# Side-chain swaps in a minibinder for adenine DNA glycosylase

The starting design was an 84-residue helical minibinder set against adenine DNA glycosylase from Rhodobacterales, possibly a single domain of that protein. All structures and outcomes described here were computed, not measured.

Target sequence: MPKRSAKKPKPTRHGFVYLARDSSGAWLLQRRPDKGLLGGMLGWPTGDWGQTPPVECPPFDAEWATLPGEVRHTFTHFHLILRIMTATCPDGFVPQAGFLVAKRDFRPSDLPTVMRKAYDLARG

Starting binder: MSFKELGSLSEDEMREFLRKYSFEEVFSMGLAMIRAGEFEAASRFIEKLSDLVPPEHTLGVLILFELYDEYKAEAEAAAAEANQ

Predicted structure:
């Protein structure tokens, strides 16, 4: 059977990821929505990436800095381009959503690929 | 509701579905479809889901897209190995 080449351009979605840490080096992260708290996959807070232009939706009020560069990742369904925003959590910060992960407990390999790419760029 | 029926929900049916079920339940259904290898139905389900969820669920939808790619690649590799 001859193969027919059918090429459909993938849509591109744009968004932001928010990388914040406190003075101890703990990272602010979110869990996936299933009930397995210990087994849940972690990720950076994100805003809406299904709209153009993307709306900034930082997890808390701060002076967020935009890093140079972008996370670029291709899923089967779409291309994703994320700008990386960074901030320091204020003293005494108690997150209203998500949770702080101590430096010693943070494992970048537990992140989805896109989220690990953001971490790698933020580290330099 | 079968995986094929879940993959065939219209946009309006998906909105009704999201009013009926929590996002945690919807995430679990999408993951179950992916784990079962129902990739065509899962693809349609998570694409419609991605168009309709509010921002607080975008991480969960992103995880479903990544898991879809991982499981599909594994299934394709296993099929290619079996055919050699």
């Amino acid at each position: 059977m001859p193969k027919r080449s059918a090429k459909k351009p993938k849509p591109t979605r744009h968004g932001f990821v928010y990388l914040a840490r406190d003075s101890s080096g703990a990272w602010l992260l979110q869990r996936r929505p299933d009930k397995g708290l210990l087994g849940g996959m972690l990720g950076w807070p994100t805003g809406d990436w299904g709209q153009t232009p993307p709306v900034e939706c930082p997890p808390f009020d701060a002076e967020w800095a935009t890093l140079p560069g972008e996370v670029r990742h291709t899923f089967t369904h779409f291309h994703l381009i994320l700008r990386i925003m960074t901030a320091t959590c204020p003293d005494g910060f108690v997150p209203q959503a998500g949770f702080l992960v101590a430096k010693r407990d943070f494992r970048p390999s537990d992140l989805p690929t896109v989220m690990r790419k953001a971490y790698d760029l933020a580290r330099g | 509701m079968s995986f094929k029926e879940l993959g065939s929900l219209s946009e309006d049916e998906m909105r009704e579905f999201l009013r009926k079920y929590s996002f945690e339940e919807v995430f679990s259904m999408g993951l179950a479809m992916i784990r079962a290898g129902e990739f065509e139905a899962a693809s349609r389900f998570i694409e419609k889901l991605s168009d309709l969820v509010p921002p607080e669920h975008t991480l969960g939808v992103l995880i479903l897209f990544e898991l879809y790619d991982e499981y599909k690649a594994e299934a394709e590799a296993a099929a290619a190995e079996a055919n050699q």

Binder helix 5 made most of the contacts, lying across the target's Trp49, Phe75, Phe78 and Leu80 and hydrogen-bonding to Thr46, Thr76 and Thr113. Helix 4 reached target Arg13 and His77, while helix 3 rested against the target loop from Arg32 to Lys35. Every swap was made in the binder and judged against the baseline, the best design up to that point.

## 1. Positions 50 and 51

With tyrosine in place of both Ser50 and Asp51, predicted affinity fell. The serine had hydrogen-bonded to target Arg13, and the aspartate had formed a salt bridge with it. Both rings lay against that arginine, and Tyr51 hydrogen-bonded to it, but the charge pairing was gone. Helix 3 also lost touch with target Pro33, so either loss may have mattered.

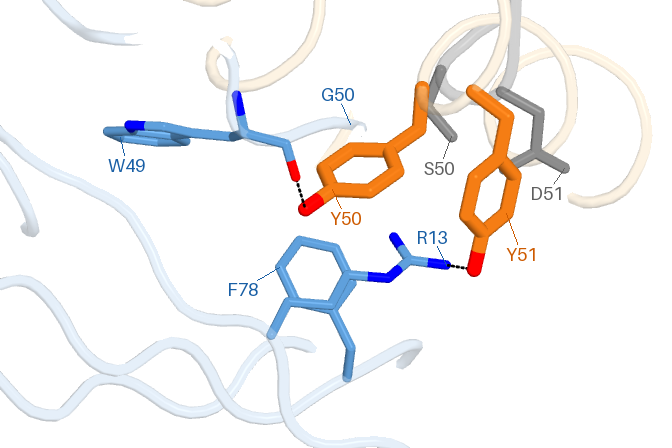
Tyrosines at 50 and 51 with target Arg13, Trp49 and Phe78; old side chains are gray, new ones orange and target residues blue. The close-ups each come from a single predicted structure, whose polar contacts are dashed; the text goes by what most predictions agree on, which may be fewer bonds.

## 2. Positions 27 and 47

Lysine in place of Phe27 and serine in place of Glu47 came out behind in the prediction. The phenylalanine had covered target Arg32, Pro33 and Asp34, whereas the flexible, charged lysine found no lasting partner. Ser47 only grazed target His77, which the longer glutamate had leaned against.

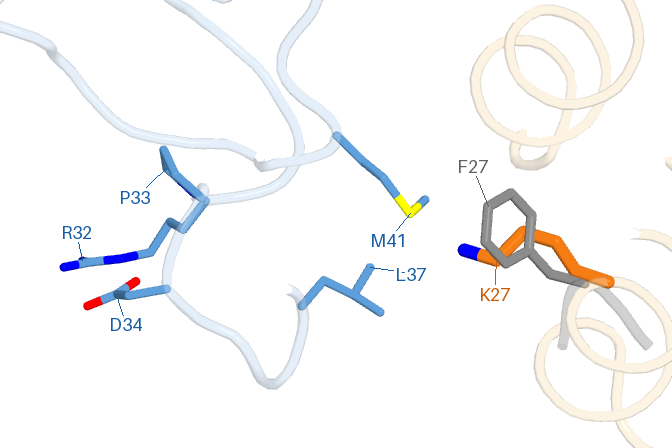
Lysine in place of Phe27, with target Arg32, Pro33 and Asp34.

## 3. Positions 65 and 66

Methionine in place of Phe65 and arginine in place of Glu66 were computed to be strongly unfavorable, and the binder could no longer be placed reliably. Phe65 had sat among target Trp49, Phe75, His77 and Phe78. Glu66 had hydrogen-bonded to target Thr113, including its backbone. Arginine cannot accept hydrogen bonds as a carboxylate does, a plausible cause, though the swaps were not separated.

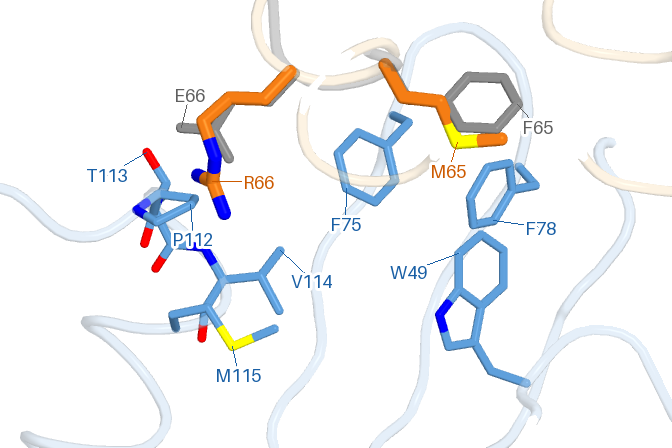
Met65 and Arg66 laid onto the baseline pose, with target Trp49, Phe75 and Thr113.

## 4. Positions 27 and 68

Tyrosine in place of Phe27, with glutamine in place of Tyr68, made binding much less likely by the model. Tyr27 kept target Pro33 and hydrogen-bonded to Arg32, but missed Asp34. Gln68 gave up the old ring's contacts with target Thr76 and His77, and binder Glu47 and Phe65 also left that histidine. Weaker coverage of this loop may have contributed.

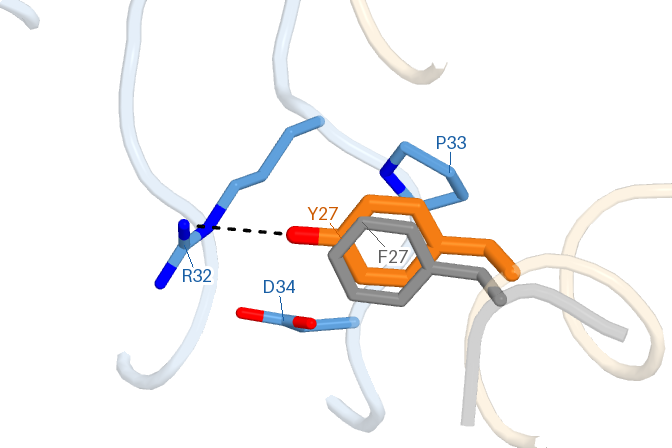
Tyrosine in place of Phe27, with target Arg32, Pro33 and Asp34.

## 5. Positions 23 and 24

Tyrosine in place of Phe23 and aspartate in place of Glu24 left predicted affinity about level. Both original residues had touched target Pro33. Tyr23 made no consistent contact, but Asp24 formed a salt bridge with target Arg32, and helix 3 picked up target Leu37 and Leu38. Gains and losses apparently balanced.

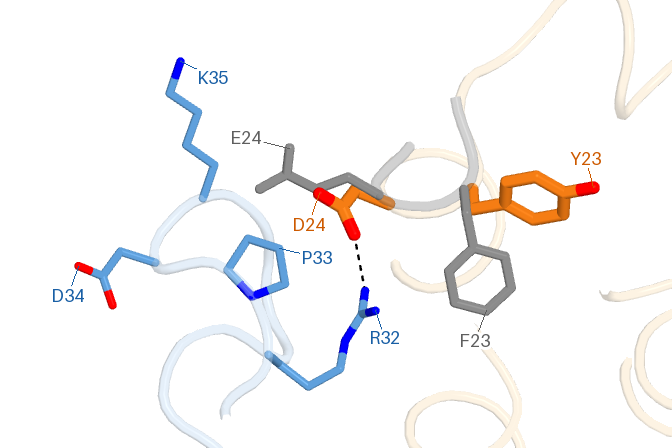
Tyr23 and Asp24 with target Arg32, Pro33, Asp34 and Lys35.

## 6. Position 59

Glutamine in place of Leu59 was computed to be unfavorable. The leucine had fitted against target Gln30, Gly43 and Met115. Glutamine kept only Gly43, adding a hydrogen bond to its backbone, which seemingly did not repay the lost nonpolar contact.

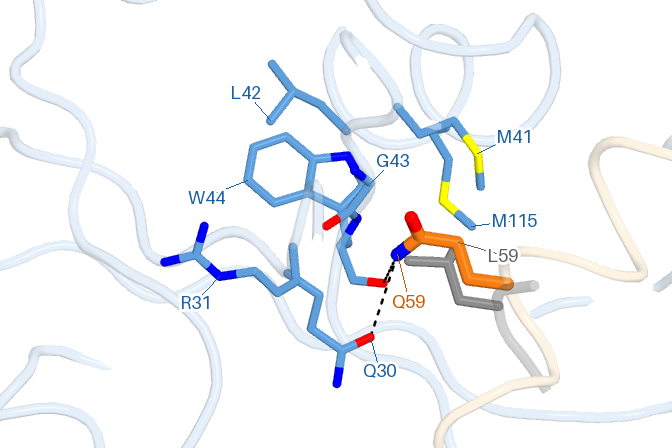
Glutamine in place of Leu59, with target Gln30, Gly43 and Met115.

## 7. Positions 55 and 66

Predicted affinity fell sharply with asparagine in place of Pro55 and arginine in place of Glu66, leaving no dependable binding mode. The proline had touched target Asp48. This design shared Arg66 with design 3, which cast more suspicion on losing the glutamate's bonds to target Thr113, without isolating that swap.

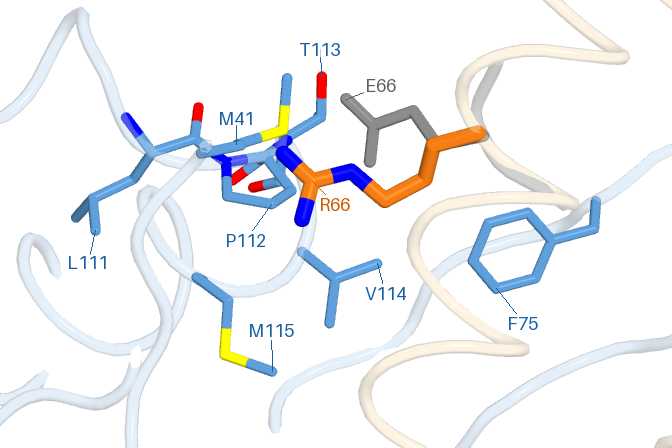
Arginine in place of Glu66, laid onto the baseline pose with target Pro112, Thr113 and Val114.

## 8. Position 62

Asparagine in place of Leu62 came out far behind in the prediction, with the binder's position uncertain. Leucine had nestled against target Phe75 and Leu80. A polar amide there would probably shed water without finding hydrogen-bond partners. As a lone swap, it marked this position as central.

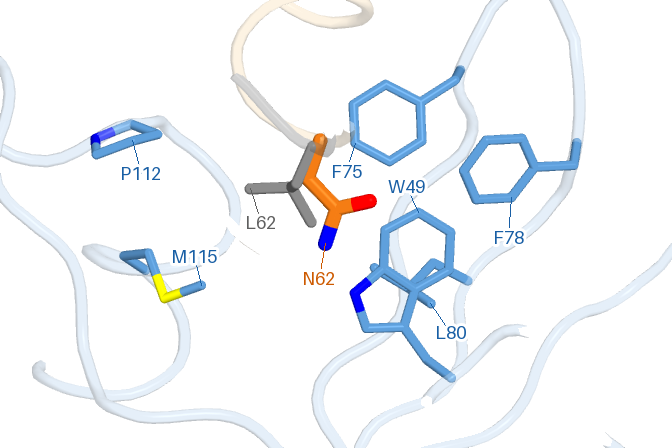
Asparagine in place of Leu62, laid onto the baseline pose with target Phe75 and Leu80.

## 9. Positions 43 and 69

By the model, glutamine in place of Ser43 and tyrosine in place of Asp69 made binding far less likely, and no trustworthy arrangement emerged. Ser43 had hydrogen-bonded to target His77, and Asp69 to target Thr76, backbone included. Either larger replacement could have disrupted these close polar contacts.

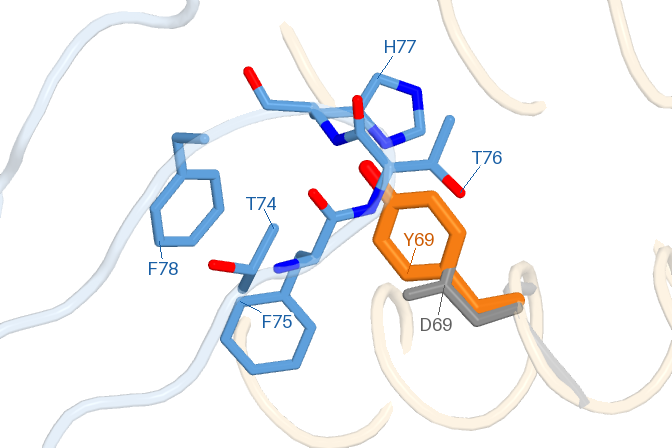
Tyrosine in place of Asp69, laid onto the baseline pose with target Phe75, Thr76 and His77.

## 10. Positions 63 and 65

Valine in place of Ile63 and leucine in place of Phe65 were computed to be roughly neutral. Val63 kept target Met41 but lost Arg32. Leu65 lost target Trp49 but held Phe75, His77 and Phe78, while helix 4 gained backbone hydrogen bonds to the target. Position 65 therefore seemed not to require a ring.

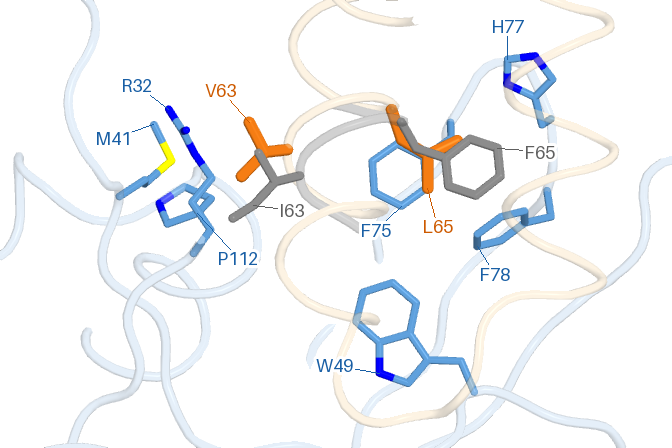
Val63 and Leu65 with target Met41, Trp49, Phe75 and Phe78.

## 11. Position 47

Threonine in place of Glu47 finished about even in the prediction. The shorter side chain only brushed target His77 and Arg13, suggesting that the glutamate's contact with His77 counted for little. In hindsight, this made Lys27 the likelier liability in design 2.

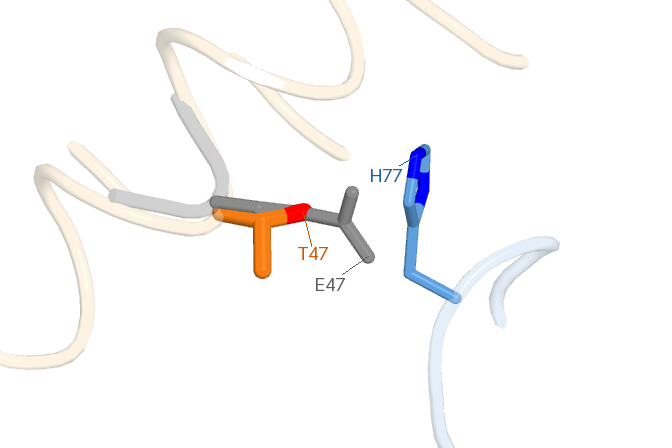
Threonine in place of Glu47, with target His77.

## 12. Positions 51 and 69

Asparagine in place of Asp51 and lysine in place of Asp69 sent predicted affinity steeply down, and the complex became ill-defined. The swaps removed the charge that had paired with target Arg13 and the carboxylate that had bonded to target Thr76. Design 1 had stayed docked without Asp51, so Asp69 looked the more important, though it was never changed alone.

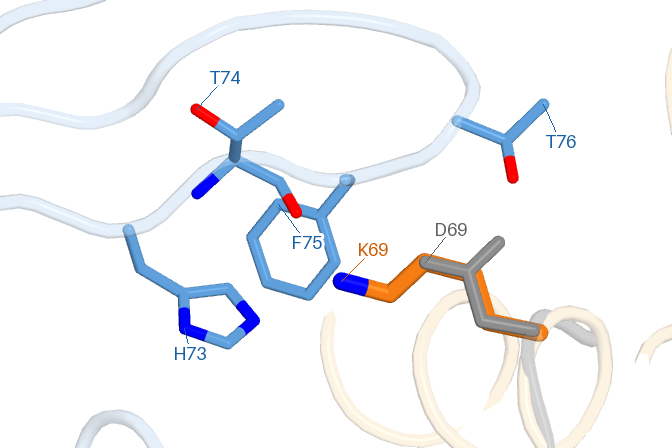
Lysine in place of Asp69, laid onto the baseline pose with target Phe75 and Thr76.

## 13. Positions 62 and 66

The design with phenylalanine in place of Leu62 and aspartate in place of Glu66 came out behind in the prediction. The ring met target Trp49 and Phe78 instead of Phe75 and Leu80. Aspartate kept the charge but, being a carbon shorter, no longer reached target Pro112 or Thr113. Shape and reach probably mattered alongside chemical class.

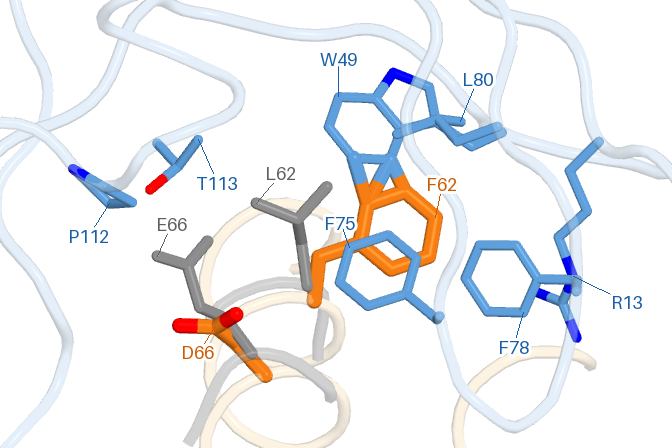
Phe62 and Asp66 with target Trp49, Phe75, Phe78 and Thr113.

## 14. Position 27

With tryptophan in place of Phe27, predicted affinity rose, and this became the baseline. The indole met the same target residues as before, Arg32, Pro33 and Asp34, and binder Leu62 gained contact with target Phe78. A broader ring may have covered the loop more fully, although the contacts alone did not establish why it helped.

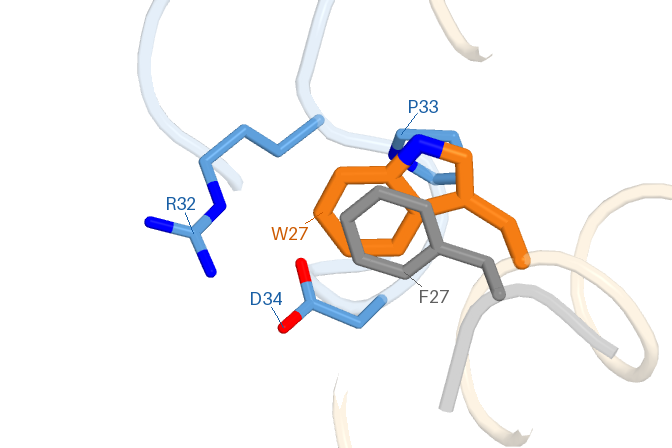
Tryptophan in place of Phe27, with target Arg32, Pro33 and Asp34.

## 15. Positions 50 and 58

Glutamine in place of Ser50 and arginine in place of Thr58, added to the Trp27 baseline, were computed to be favorable and were carried forward. Gln50 lost the serine's hydrogen bond to target Arg13 and made only glancing contacts. Arg58 traded the threonine's bonds to target Thr46 and Gly47 for a salt bridge with Asp48 and a further hydrogen bond to the Trp49 backbone. The arginine seemed the likelier contributor, but neither swap was tested alone.

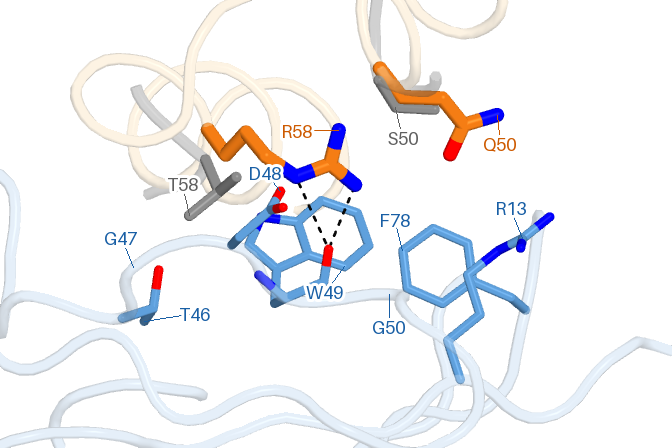
Gln50 and Arg58 with target Arg13, Asp48 and Trp49.

## 16. Position 24

Arginine in place of Glu24 made binding less likely by the model, and was not kept. The glutamate had touched target Pro33, while arginine lay against Pro33 and Asp34 and hydrogen-bonded to their backbone. These added contacts did not explain the decline. Repulsion from nearby target Arg32 and Lys35 was one possibility.

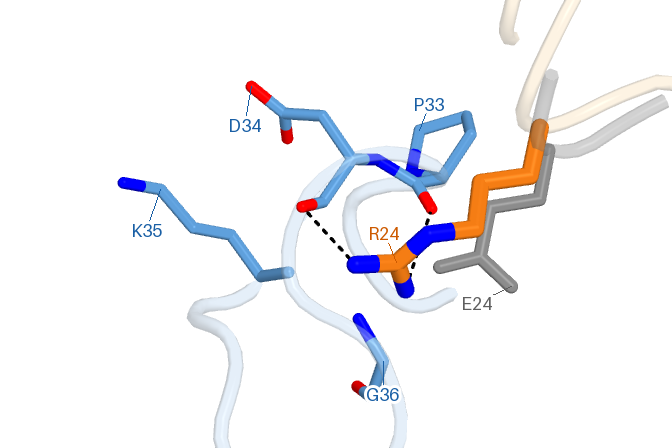
Arginine in place of Glu24, with target Pro33, Asp34 and Lys35.

## The final design and the target's preferences

Design 15 was the best overall, carrying Trp27, Gln50 and Arg58. It came out far ahead of the start in the prediction, with a confidently modelled interface.

Final binder: MSFKELGSLSEDEMREFLRKYSFEEVWSMGLAMIRAGEFEAASRFIEKLQDLVPPEHRLGVLILFELYDEYKAEAEAAAAEANQ

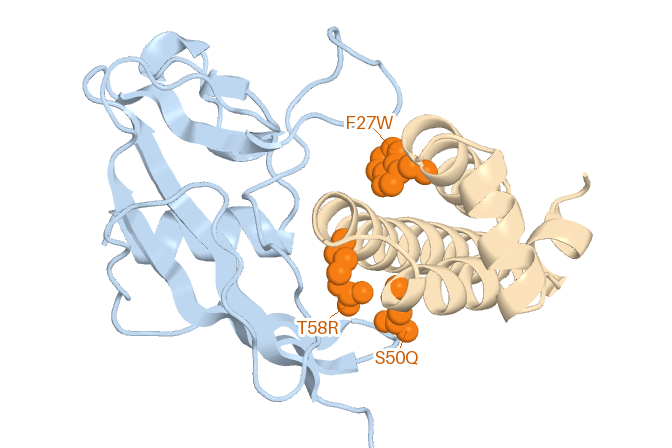
The final complex, with the target pale blue, the binder pale orange and the changed side chains as orange spheres.

The predictions favored a nonpolar center on binder helix 5: leucine at 59 against target Met115, leucine at 62 against Phe75 and Leu80, and phenylalanine or leucine at 65. Beside it, they favored Glu66 reaching target Thr113, Asp69 bonding to Thr76 and Tyr68 covering His77, though this evidence came from paired swaps. Tryptophan at 27 suited the target's Pro33 loop, and arginine at 58, introduced with Gln50, complemented target Asp48. Positions 23, 47 and 63 appeared more tolerant.

The changes to avoid, by the model, were polar amides at 59 or 62, arginine at 24, and probably lysine at 27 or any replacement of the acids at 66 and 69.